Binding ribosomal protein uL23 with a nanobody

The target is large ribosomal subunit protein uL23: MENRDIIKRPVITERSSEQMAQDKYTFDVDTRANKTQIKIAIEDIFNVKVDKVNVMNYKAKKKRVGRYNGYTNKRRKAIVTLKEGSIDFFN

The binder starts as this nanobody: EVQLVESGGGLVQPGGSLRLSCAASGFPIRYYFMSWVRQAPGKGLEWIGEIFNAGLINYNPSLKSLVTISRDNSKNTLYLQMNSLRAEDTATYYCTAEPMIESEDGVNPIYWGQGTTVTVSS

Co-folded model of the target and the binder:
Amino acid sequence: MENRDIIKRPVITERSSEQMAQDKYTFDVDTRANKTQIKIAIEDIFNVKVDKVNVMNYKAKKKRVGRYNGYTNKRRKAIVTLKEGSIDFFN
Amino acid sequence: EVQLVESGGGLVQPGGSLRLSCAASGFPIRYYFMSWVRQAPGKGLEWIGEIFNAGLINYNPSLKSLVTISRDNSKNTLYLQMNSLRAEDTATYYCTAEPMIESEDGVNPIYWGQGTTVTVSS
């Protein structure tokens, strides 16, 4: 499983946006990914240094339309805390 | 007011290349997950890939070697470069846009273009 296949999308909400001030960034990740894989992928993709990774599993949202190919009902989120660098999702 | 308009489709010979464009109006694409999806005649939708940051582009693994997605935020335009086209790549190609910032209810609208048709034939 390649690093890019591990990290799917940033999750940007009012709460996660507030957490960015604390160097915390939230991602949807592959449901099979462990913390080490997520750390390596984030550091490689964004050229940053990760302090820690917290993961959680959750049920799919009630409505999510569009890309059904390669999509699953289960969701896994990771909150990645950086010790060096920052990530700009809108660049 | 939101509009996505695909262009660049047409008839192309096997082995050929095409570059599709998706011009967006009514919103700045830099704040959206921008995607390409295709539908071959009589088939279901097939996701091609998405881009939300120039450094992170996610592709359908089965198409990764055949396509390149890019965007130009200053022109508000999404692109799909297709190479080494085969008859099986004949489809209507759609551009989609999904806001990156989640709504309070967690359900974001997904906007679709009308599509542009690509025919790969001798």
């Amino acid at each position: 499983m390649e690093n890019r296949d591990i990290i799917k999308r940033p999750v940007i909400t009012e709460r996660s946006s507030e957490q960015m001030a604390q160097d915390k960034y939230t991602f949807d990740v592959d449901t099979r990914a462990n913390k080490t894989q997520i750390k390596i992928a984030i550091e490689d993709i964004f050229n940053v240094k990760v302090d820690k990774v917290n993961v959680m599993n959750y049920k799919a949202k009630k409505k999510r339309v569009g890309r059904y190919n390669g999509y699953t009902n289960k969701r896994r989120k990771a909150i990645v805390t950086l010790k060096e660098g920052s990530i700009d999702f809108f660049n | 007011e939101v509009q996505l308009v695909e262009s660049g489709g047409g008839l192309v010979q096997p082995g050929g290349s095409l570059r599709l464009s998706c011009a967006a109006s009514g919103f700045p694409i830099r704040y959206y997950f921008m995607s390409w999806v295709r539908q071959a005649p009589g088939k279901g939708l097939e996701w091609i890939g998405e881009i939300f940051n120039a450094g992170l582009i996610n592709y359908n693994p089965s198409l990764k070697s055949l396509v390149t997605i890019s965007r130009d935020n200053s022109k508000n335009t999404l692109y799909l470069q297709m190479n080494s086209l085969r008859a099986e790549d004949t489809a209507t190609y759609y551009c989609t846009a999904e806001p990156m910032i989640e709504s309070e209810d967690g359900v974001n609208p997904i906007y679709w273009g009308q599509g542009t048709t690509v025919t790969v034939s001798s």

The site on the target includes a strand running through Lys8, Arg9 and Pro10, the helix residues Arg4, Ile45 and Phe46, and loops that carry Ile12 and the stretch from Asp88 to Asn91. Numbering runs sequentially along each chain and follows no antibody scheme. Every structure and binding effect described here is a computed prediction, not a measurement.

Each trial makes one replacement in the baseline, meaning the best design so far. A replacement is carried forward only if it improves on that baseline.

1. Binder Tyr31, in CDR1, rests against target Phe90. Can the Y31W variant out-bind the starting design? No, it is predicted to fall far short. No reliable bound arrangement emerges, so the contacts cannot explain the loss, though the larger ring may be hard to fit.

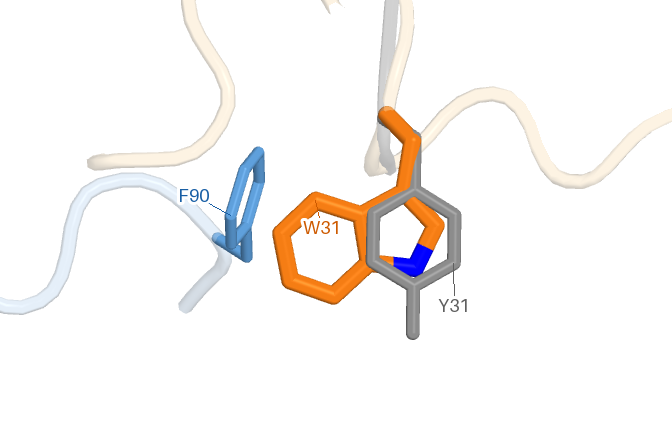
Y31W laid onto the baseline's pose, with the old side chain in gray, the new one in orange and target Phe90 in blue. Dashes in these pictures mark polar contacts in a single prediction; only those that persist from model to model count as bonds in the text.

2. Binder Glu98, in CDR3, forms a salt bridge with target Arg9. Does E98G strengthen the binder's hold? No, predicted binding gets much weaker, and the variant cannot be placed on the target with confidence. Glycine removes the charge that pairs with Arg9 and may also loosen the loop.

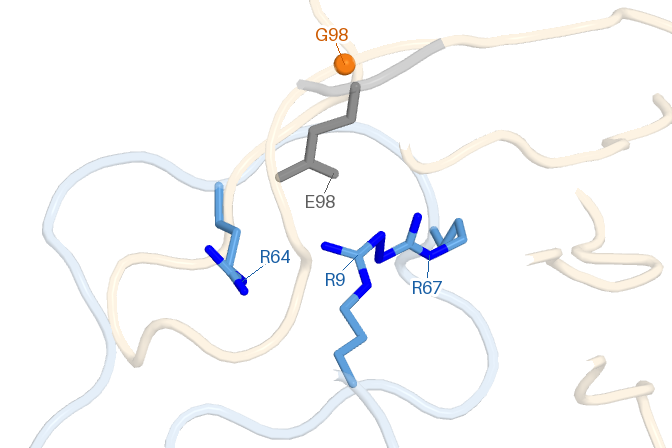
E98G laid onto the baseline's pose, beside target Arg9, Arg64 and Arg67.

3. Binder Phe52, in CDR2, lies against target Arg9 and Pro10. What is the verdict on F52W? Favorable: predicted binding is much stronger, and this variant becomes the baseline. Tryptophan keeps those contacts, reaches target Phe89 and hydrogen-bonds to the backbone of target Lys8. Nearby, binder Ala54 gains a backbone hydrogen bond with target Asn91, although binder Trp47 leaves target Arg67. The broader ring and its NH donor, which phenylalanine lacks, probably account for the gain.

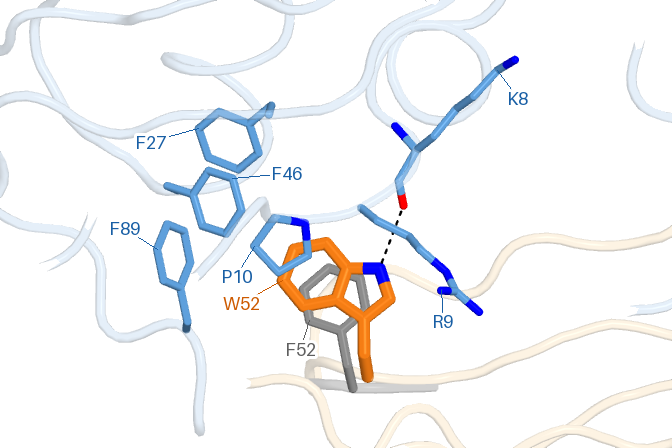
F52W among target Lys8, Arg9, Pro10 and Phe89.

4. Binder Glu50, in CDR2, makes salt bridges with target Arg9 and Arg67. How does E50W change affinity? It is predicted to lower it sharply. Tryptophan leans on target Lys8 and Arg67, and some contacts form elsewhere, but the salt bridges at this position vanish. Added packing apparently cannot substitute for a negative charge beside these arginines.

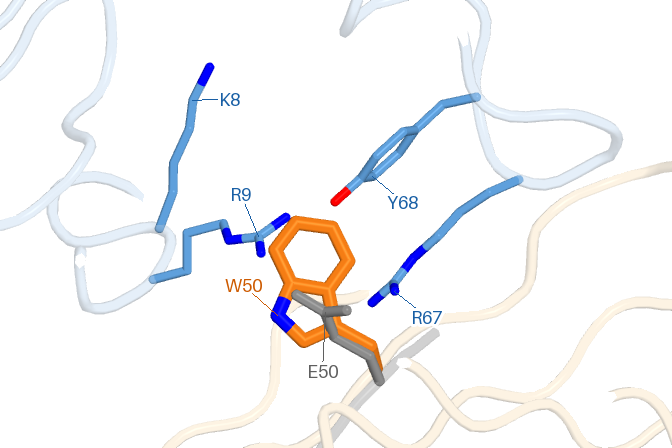
E50W with target Lys8, Arg9, Arg67 and Tyr68.

5. Y31E puts an acid where binder Tyr31 meets target Phe90. Is that bad news for binding? Yes, modelled binding suffers. Glutamate still touches Phe90, but a charged group is probably a poorer partner for a nonpolar ring.

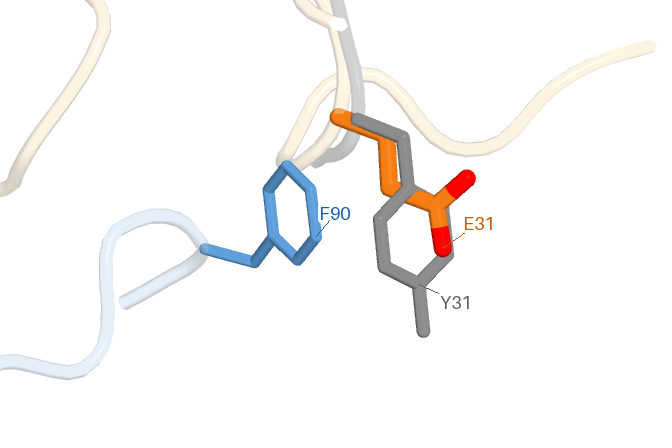
Y31E next to target Phe90.

6. Binder Asn53, in CDR2, hydrogen-bonds to the backbone of target Asp88 and Phe89. Can the N53L variant out-bind the baseline? No, it falls far short in the prediction. Leucine settles against target Pro10, Phe46 and Phe89, the binder shifts, and its Trp52 loses contact with target Arg9. Leucine's side chain cannot make hydrogen bonds, which suggests that those of asparagine help hold the binder in position.

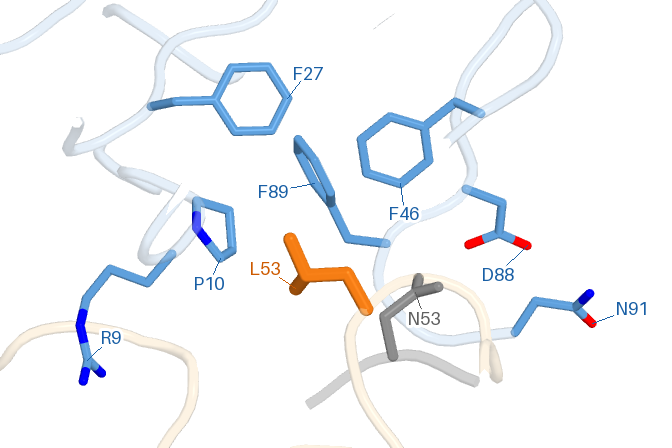
N53L among target Pro10, Phe46, Asp88 and Phe89.

7. N53R puts a long, charged side chain in place of the same asparagine, with its bonds to target Asp88 and Phe89. Does it tighten the binder's grip? No, computed binding is far weaker, and no dependable pose is found. Arginine can donate hydrogen bonds, but it may be too long to make them here.

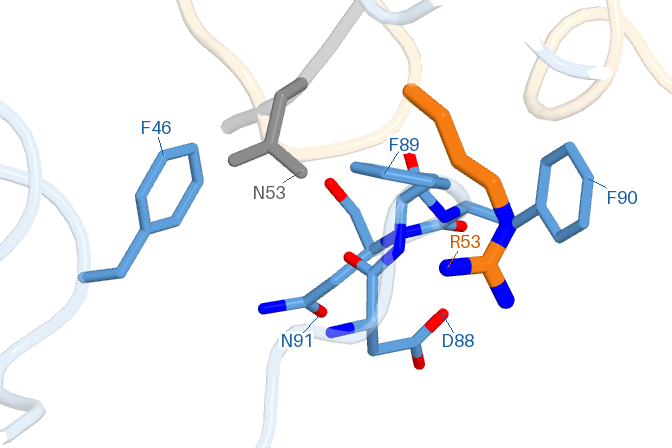
N53R laid onto the baseline's pose, near target Phe46, Asp88 and Phe89.

8. Binder Asn58, in CDR2, hydrogen-bonds to the backbone of target Arg4. What is the verdict on N58F? Unfavorable: predicted binding is much weaker. The binder's placement becomes uncertain, so any reason is tentative, but a phenyl ring has no polar group to offer that backbone.

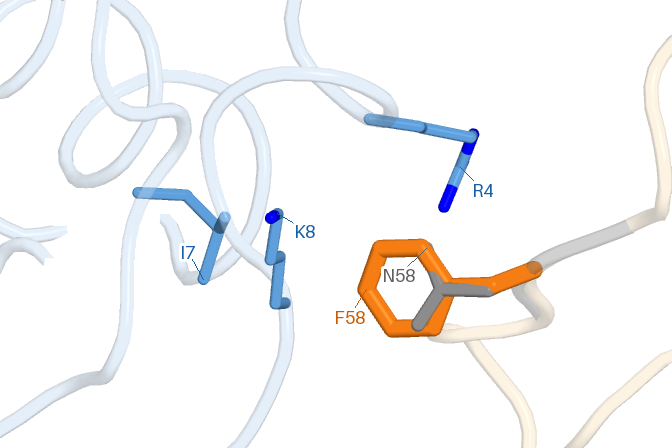
N58F laid onto the baseline's pose, beside target Arg4, Ile7 and Lys8.

9. Binder Leu56, in CDR2, sits against target Arg4 and Ile7. How does L56F change affinity? It is expected to lower it. The ring touches target Ile7 and Ile45, while hydrogen bonds are lost from binder Asn53 to target Asp88 and from binder Arg71 to target Asn91. The salt bridge between binder Glu98 and target Arg64 also goes. The extra bulk may nudge the binder out of register.

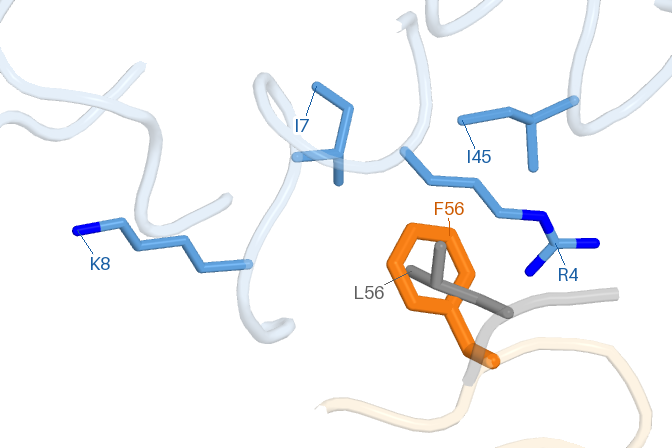
L56F with target Arg4, Ile7, Lys8 and Ile45.

10. Binder Glu102, in CDR3, pairs backbone to backbone with target Ile12 and touches target Thr13. Is E102W bad news? Yes, predicted binding suffers. Tryptophan preserves these contacts, so they do not explain the decline. Binder Glu98 loses its salt bridge to target Arg64, which may contribute.

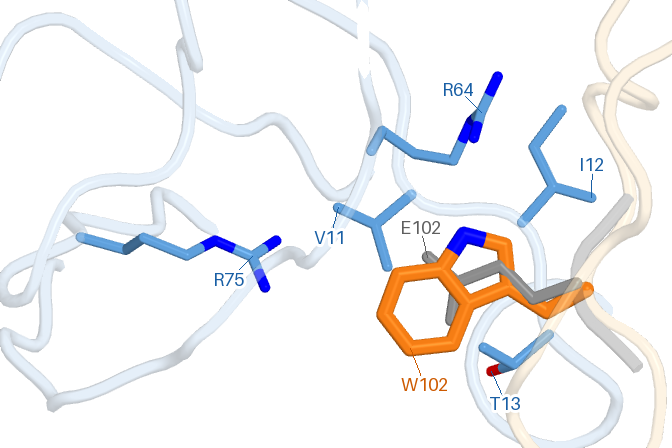
E102W near target Ile12, Thr13, Arg64 and Arg75.

11. Binder Trp52 bonds to the backbone of target Lys8 and covers target Arg9, Pro10 and Phe89. Can the W52I variant out-bind the baseline? No, it is computed to fall short. Isoleucine retains only the Pro10 contact, and binder Asn53 and Ala54 lose their bonds to target Asp88 and Asn91, respectively. A side chain without tryptophan's reach and donor seems to leave its neighbors less well supported too.

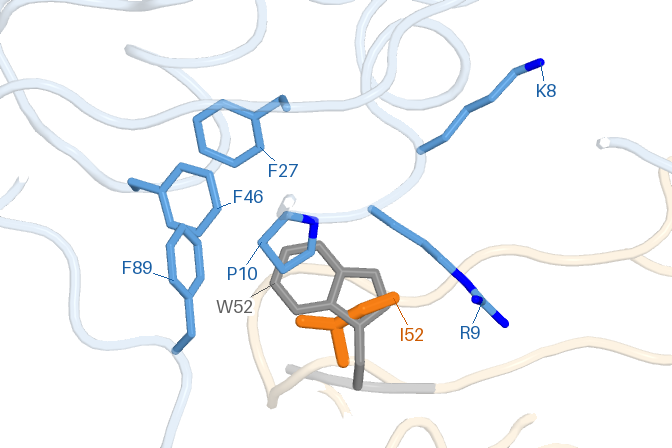
W52I among target Lys8, Arg9, Pro10 and Phe89.

12. Binder Gly55, in CDR2, uses its backbone to hydrogen-bond with target Arg4. Does G55R strengthen the binder's hold? Yes, it strengthens predicted binding, and it joins F52W in the baseline. Arginine lies along target Ile45 and Phe46 and bonds to the backbone of Ile45. Covering helix surface that glycine cannot reach probably helps, even though binder Glu98 loses its salt bridge with target Arg64.

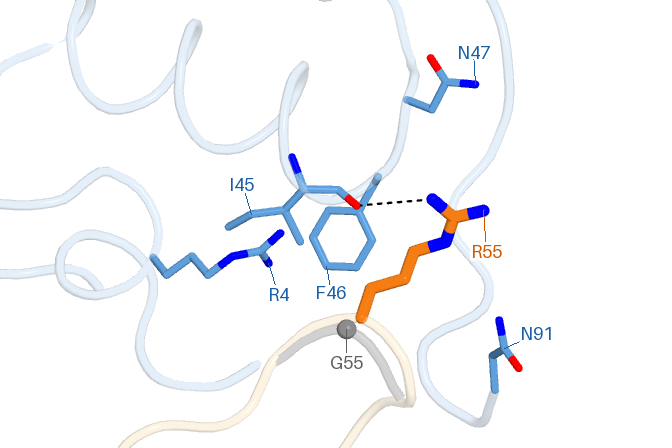
G55R beside target Arg4, Ile45 and Phe46.

13. Binder Phe33, in CDR1, presses on target Arg9 and Pro10. What is the verdict on F33Q? Unfavorable: modelled binding is far weaker. Glutamine only grazes target Arg64. The surroundings rearrange as well: target Arg9 trades its salt bridge with binder Glu50 for one with binder Glu102, and binder Trp52 leaves target Phe89. The phenyl ring likely helps organize this part of the interface.

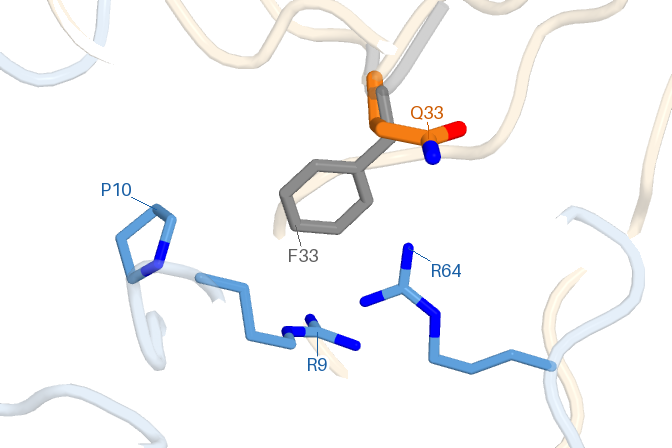
F33Q with target Arg9, Pro10 and Arg64.

14. Binder Arg55 contacts target Ile45 and Phe46 and bonds to the Ile45 backbone. How does R55F change affinity? The prediction leaves it about the same, so arginine stays. Phenylalanine rests on Ile45, and its backbone bonds to target Arg4. The tie suggests that covering Ile45 matters more here than carrying a positive charge.

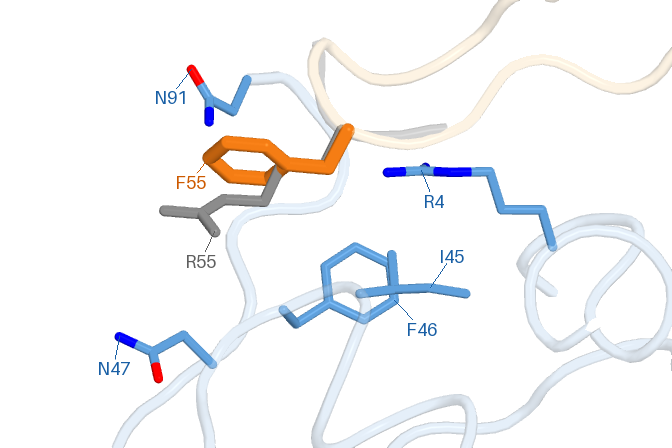
R55F beside target Arg4, Ile45 and Phe46.

15. Y31I gives target Phe90 a branched, aliphatic neighbor in place of binder Tyr31. Is that bad news? No, the predicted effect is neutral, and the baseline keeps tyrosine. Isoleucine also lies against Phe90, so a moderately sized hydrophobic surface appears sufficient, aromatic or not.

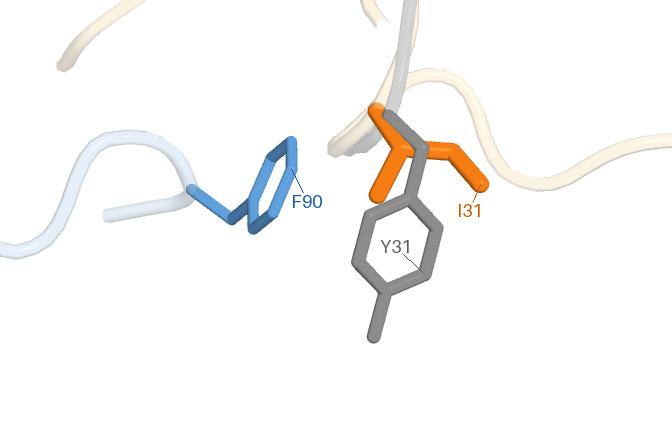
Y31I next to target Phe90.

16. N53M puts a flexible, nonpolar chain where binder Asn53 bonds to the backbone of target Asp88 and Phe89. Can this variant out-bind the baseline? No, its predicted binding falls short. Methionine touches target Phe46 and Phe89, but binder Ala54 parts from target Asn91, and binder Arg55 no longer rests against target Ile45. As with leucine, greasy contact seems a poor exchange for well-placed hydrogen bonds.

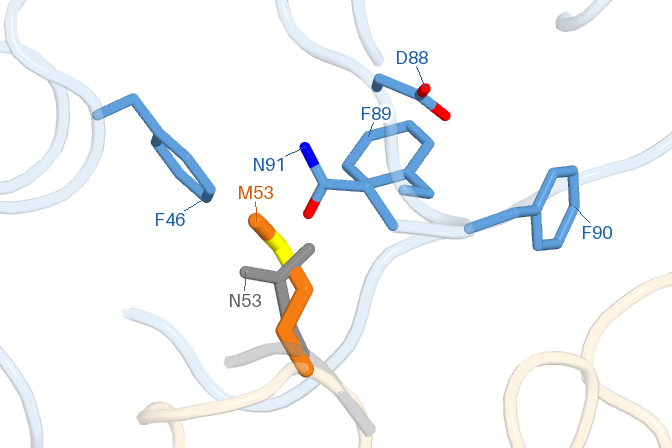
N53M among target Phe46, Asp88, Phe89 and Asn91.

17. W52F restores the starting residue where binder Trp52 engages target Lys8, Arg9, Pro10 and Phe89. Does it firm up the binder's hold? No, computed binding gets much weaker. Phenylalanine touches only Pro10, binder Asn53 loses its bond to Phe89, and binder Ala54 separates from target Asn91. An aromatic ring alone is apparently not enough, even with binder Arg55 present.

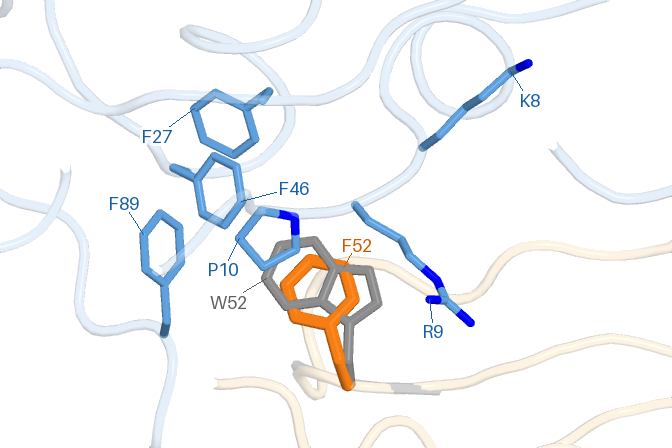
W52F among target Lys8, Arg9, Pro10 and Phe89.

18. In the current baseline, binder Leu56 touches target Ile45 as well as Arg4 and Ile7. What is the verdict on L56F in this setting? Unfavorable: predicted binding is weaker. The ring keeps those partners and adds target Lys8, yet binder Trp52 loses target Phe89 and binder Asn58 loses its bond to target Ile7. On both baselines, the bulkier residue seems to fit at its neighbors' expense.

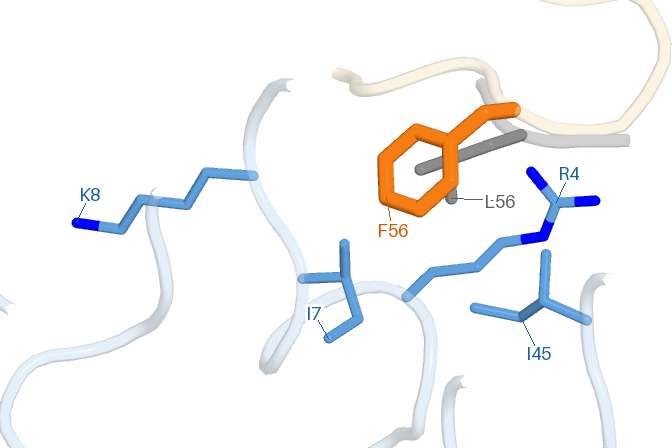
L56F with target Arg4, Ile7, Lys8 and Ile45.

19. Binder Asn58 now hydrogen-bonds to the backbone of target Arg4 and Ile7. How does N58H change affinity? It is predicted to raise it, and the variant becomes the baseline. Histidine keeps those bonds and also lies against target Lys8. Unlike phenylalanine, it offers a ring that can hydrogen-bond, which probably lets it add packing without giving up the polar links.

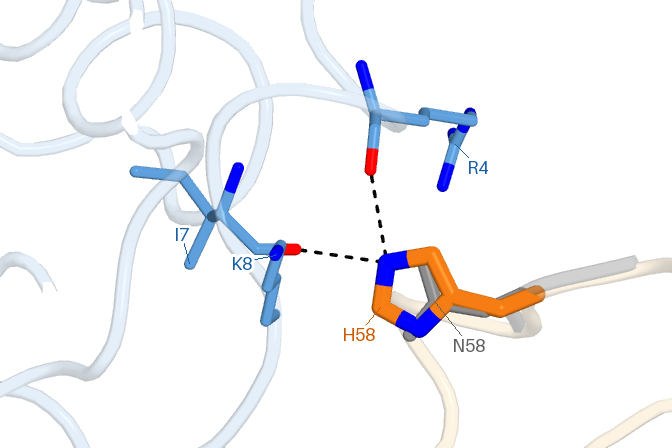
N58H beside target Arg4, Ile7 and Lys8.

The best design of the series carries F52W/G55R/N58H. It is predicted to bind far better than the start, and its interface is modelled with confidence.

Its sequence is: EVQLVESGGGLVQPGGSLRLSCAASGFPIRYYFMSWVRQAPGKGLEWIGEIWNARLIHYNPSLKSLVTISRDNSKNTLYLQMNSLRAEDTATYYCTAEPMIESEDGVNPIYWGQGTTVTVSS

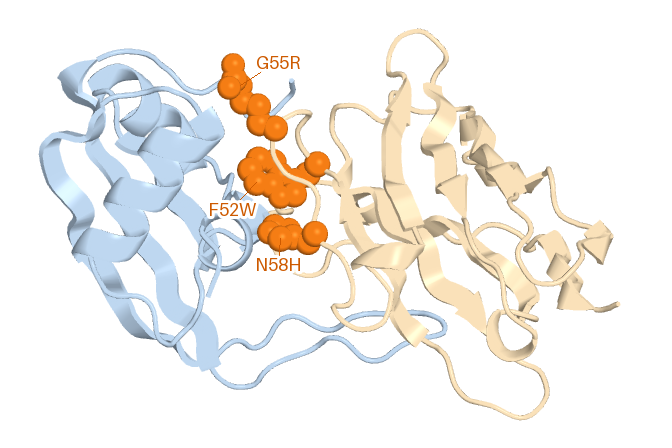
The whole final complex, with the target in pale blue, the binder in pale orange and the side chains of F52W/G55R/N58H as orange spheres.

What does this target want from a binder? Around the target's Arg9 and Pro10, the predictions favor aromatic packing from binder Phe33 and Trp52, with the acids Glu50 and Glu98 answering the arginine's charge. The target's exposed backbone favors hydrogen-bonding side chains of suitable reach: tryptophan at binder position 52, asparagine at 53 and histidine at 58.

Near the target's helices, the predictions favor a side chain at binder position 55 that reaches target Ile45, with arginine and phenylalanine doing about equally well, and leucine over phenylalanine at 56. Target Phe90 accepts tyrosine or isoleucine at binder position 31. Binder Met100 and Ile101 also cover target Ile12 and Phe90, though no trial tests them.

The predictions argue against removing the binder's acids at 50 and 98, trading the ring at 33 for glutamine, shrinking 52, or making 53 nonpolar or long. They also disfavor phenylalanine at 58, tryptophan at 31 or 102, and glutamate at 31. Added surface tends to be favored where the hydrogen bonds to the target's backbone and the salt bridges to its Arg9 survive.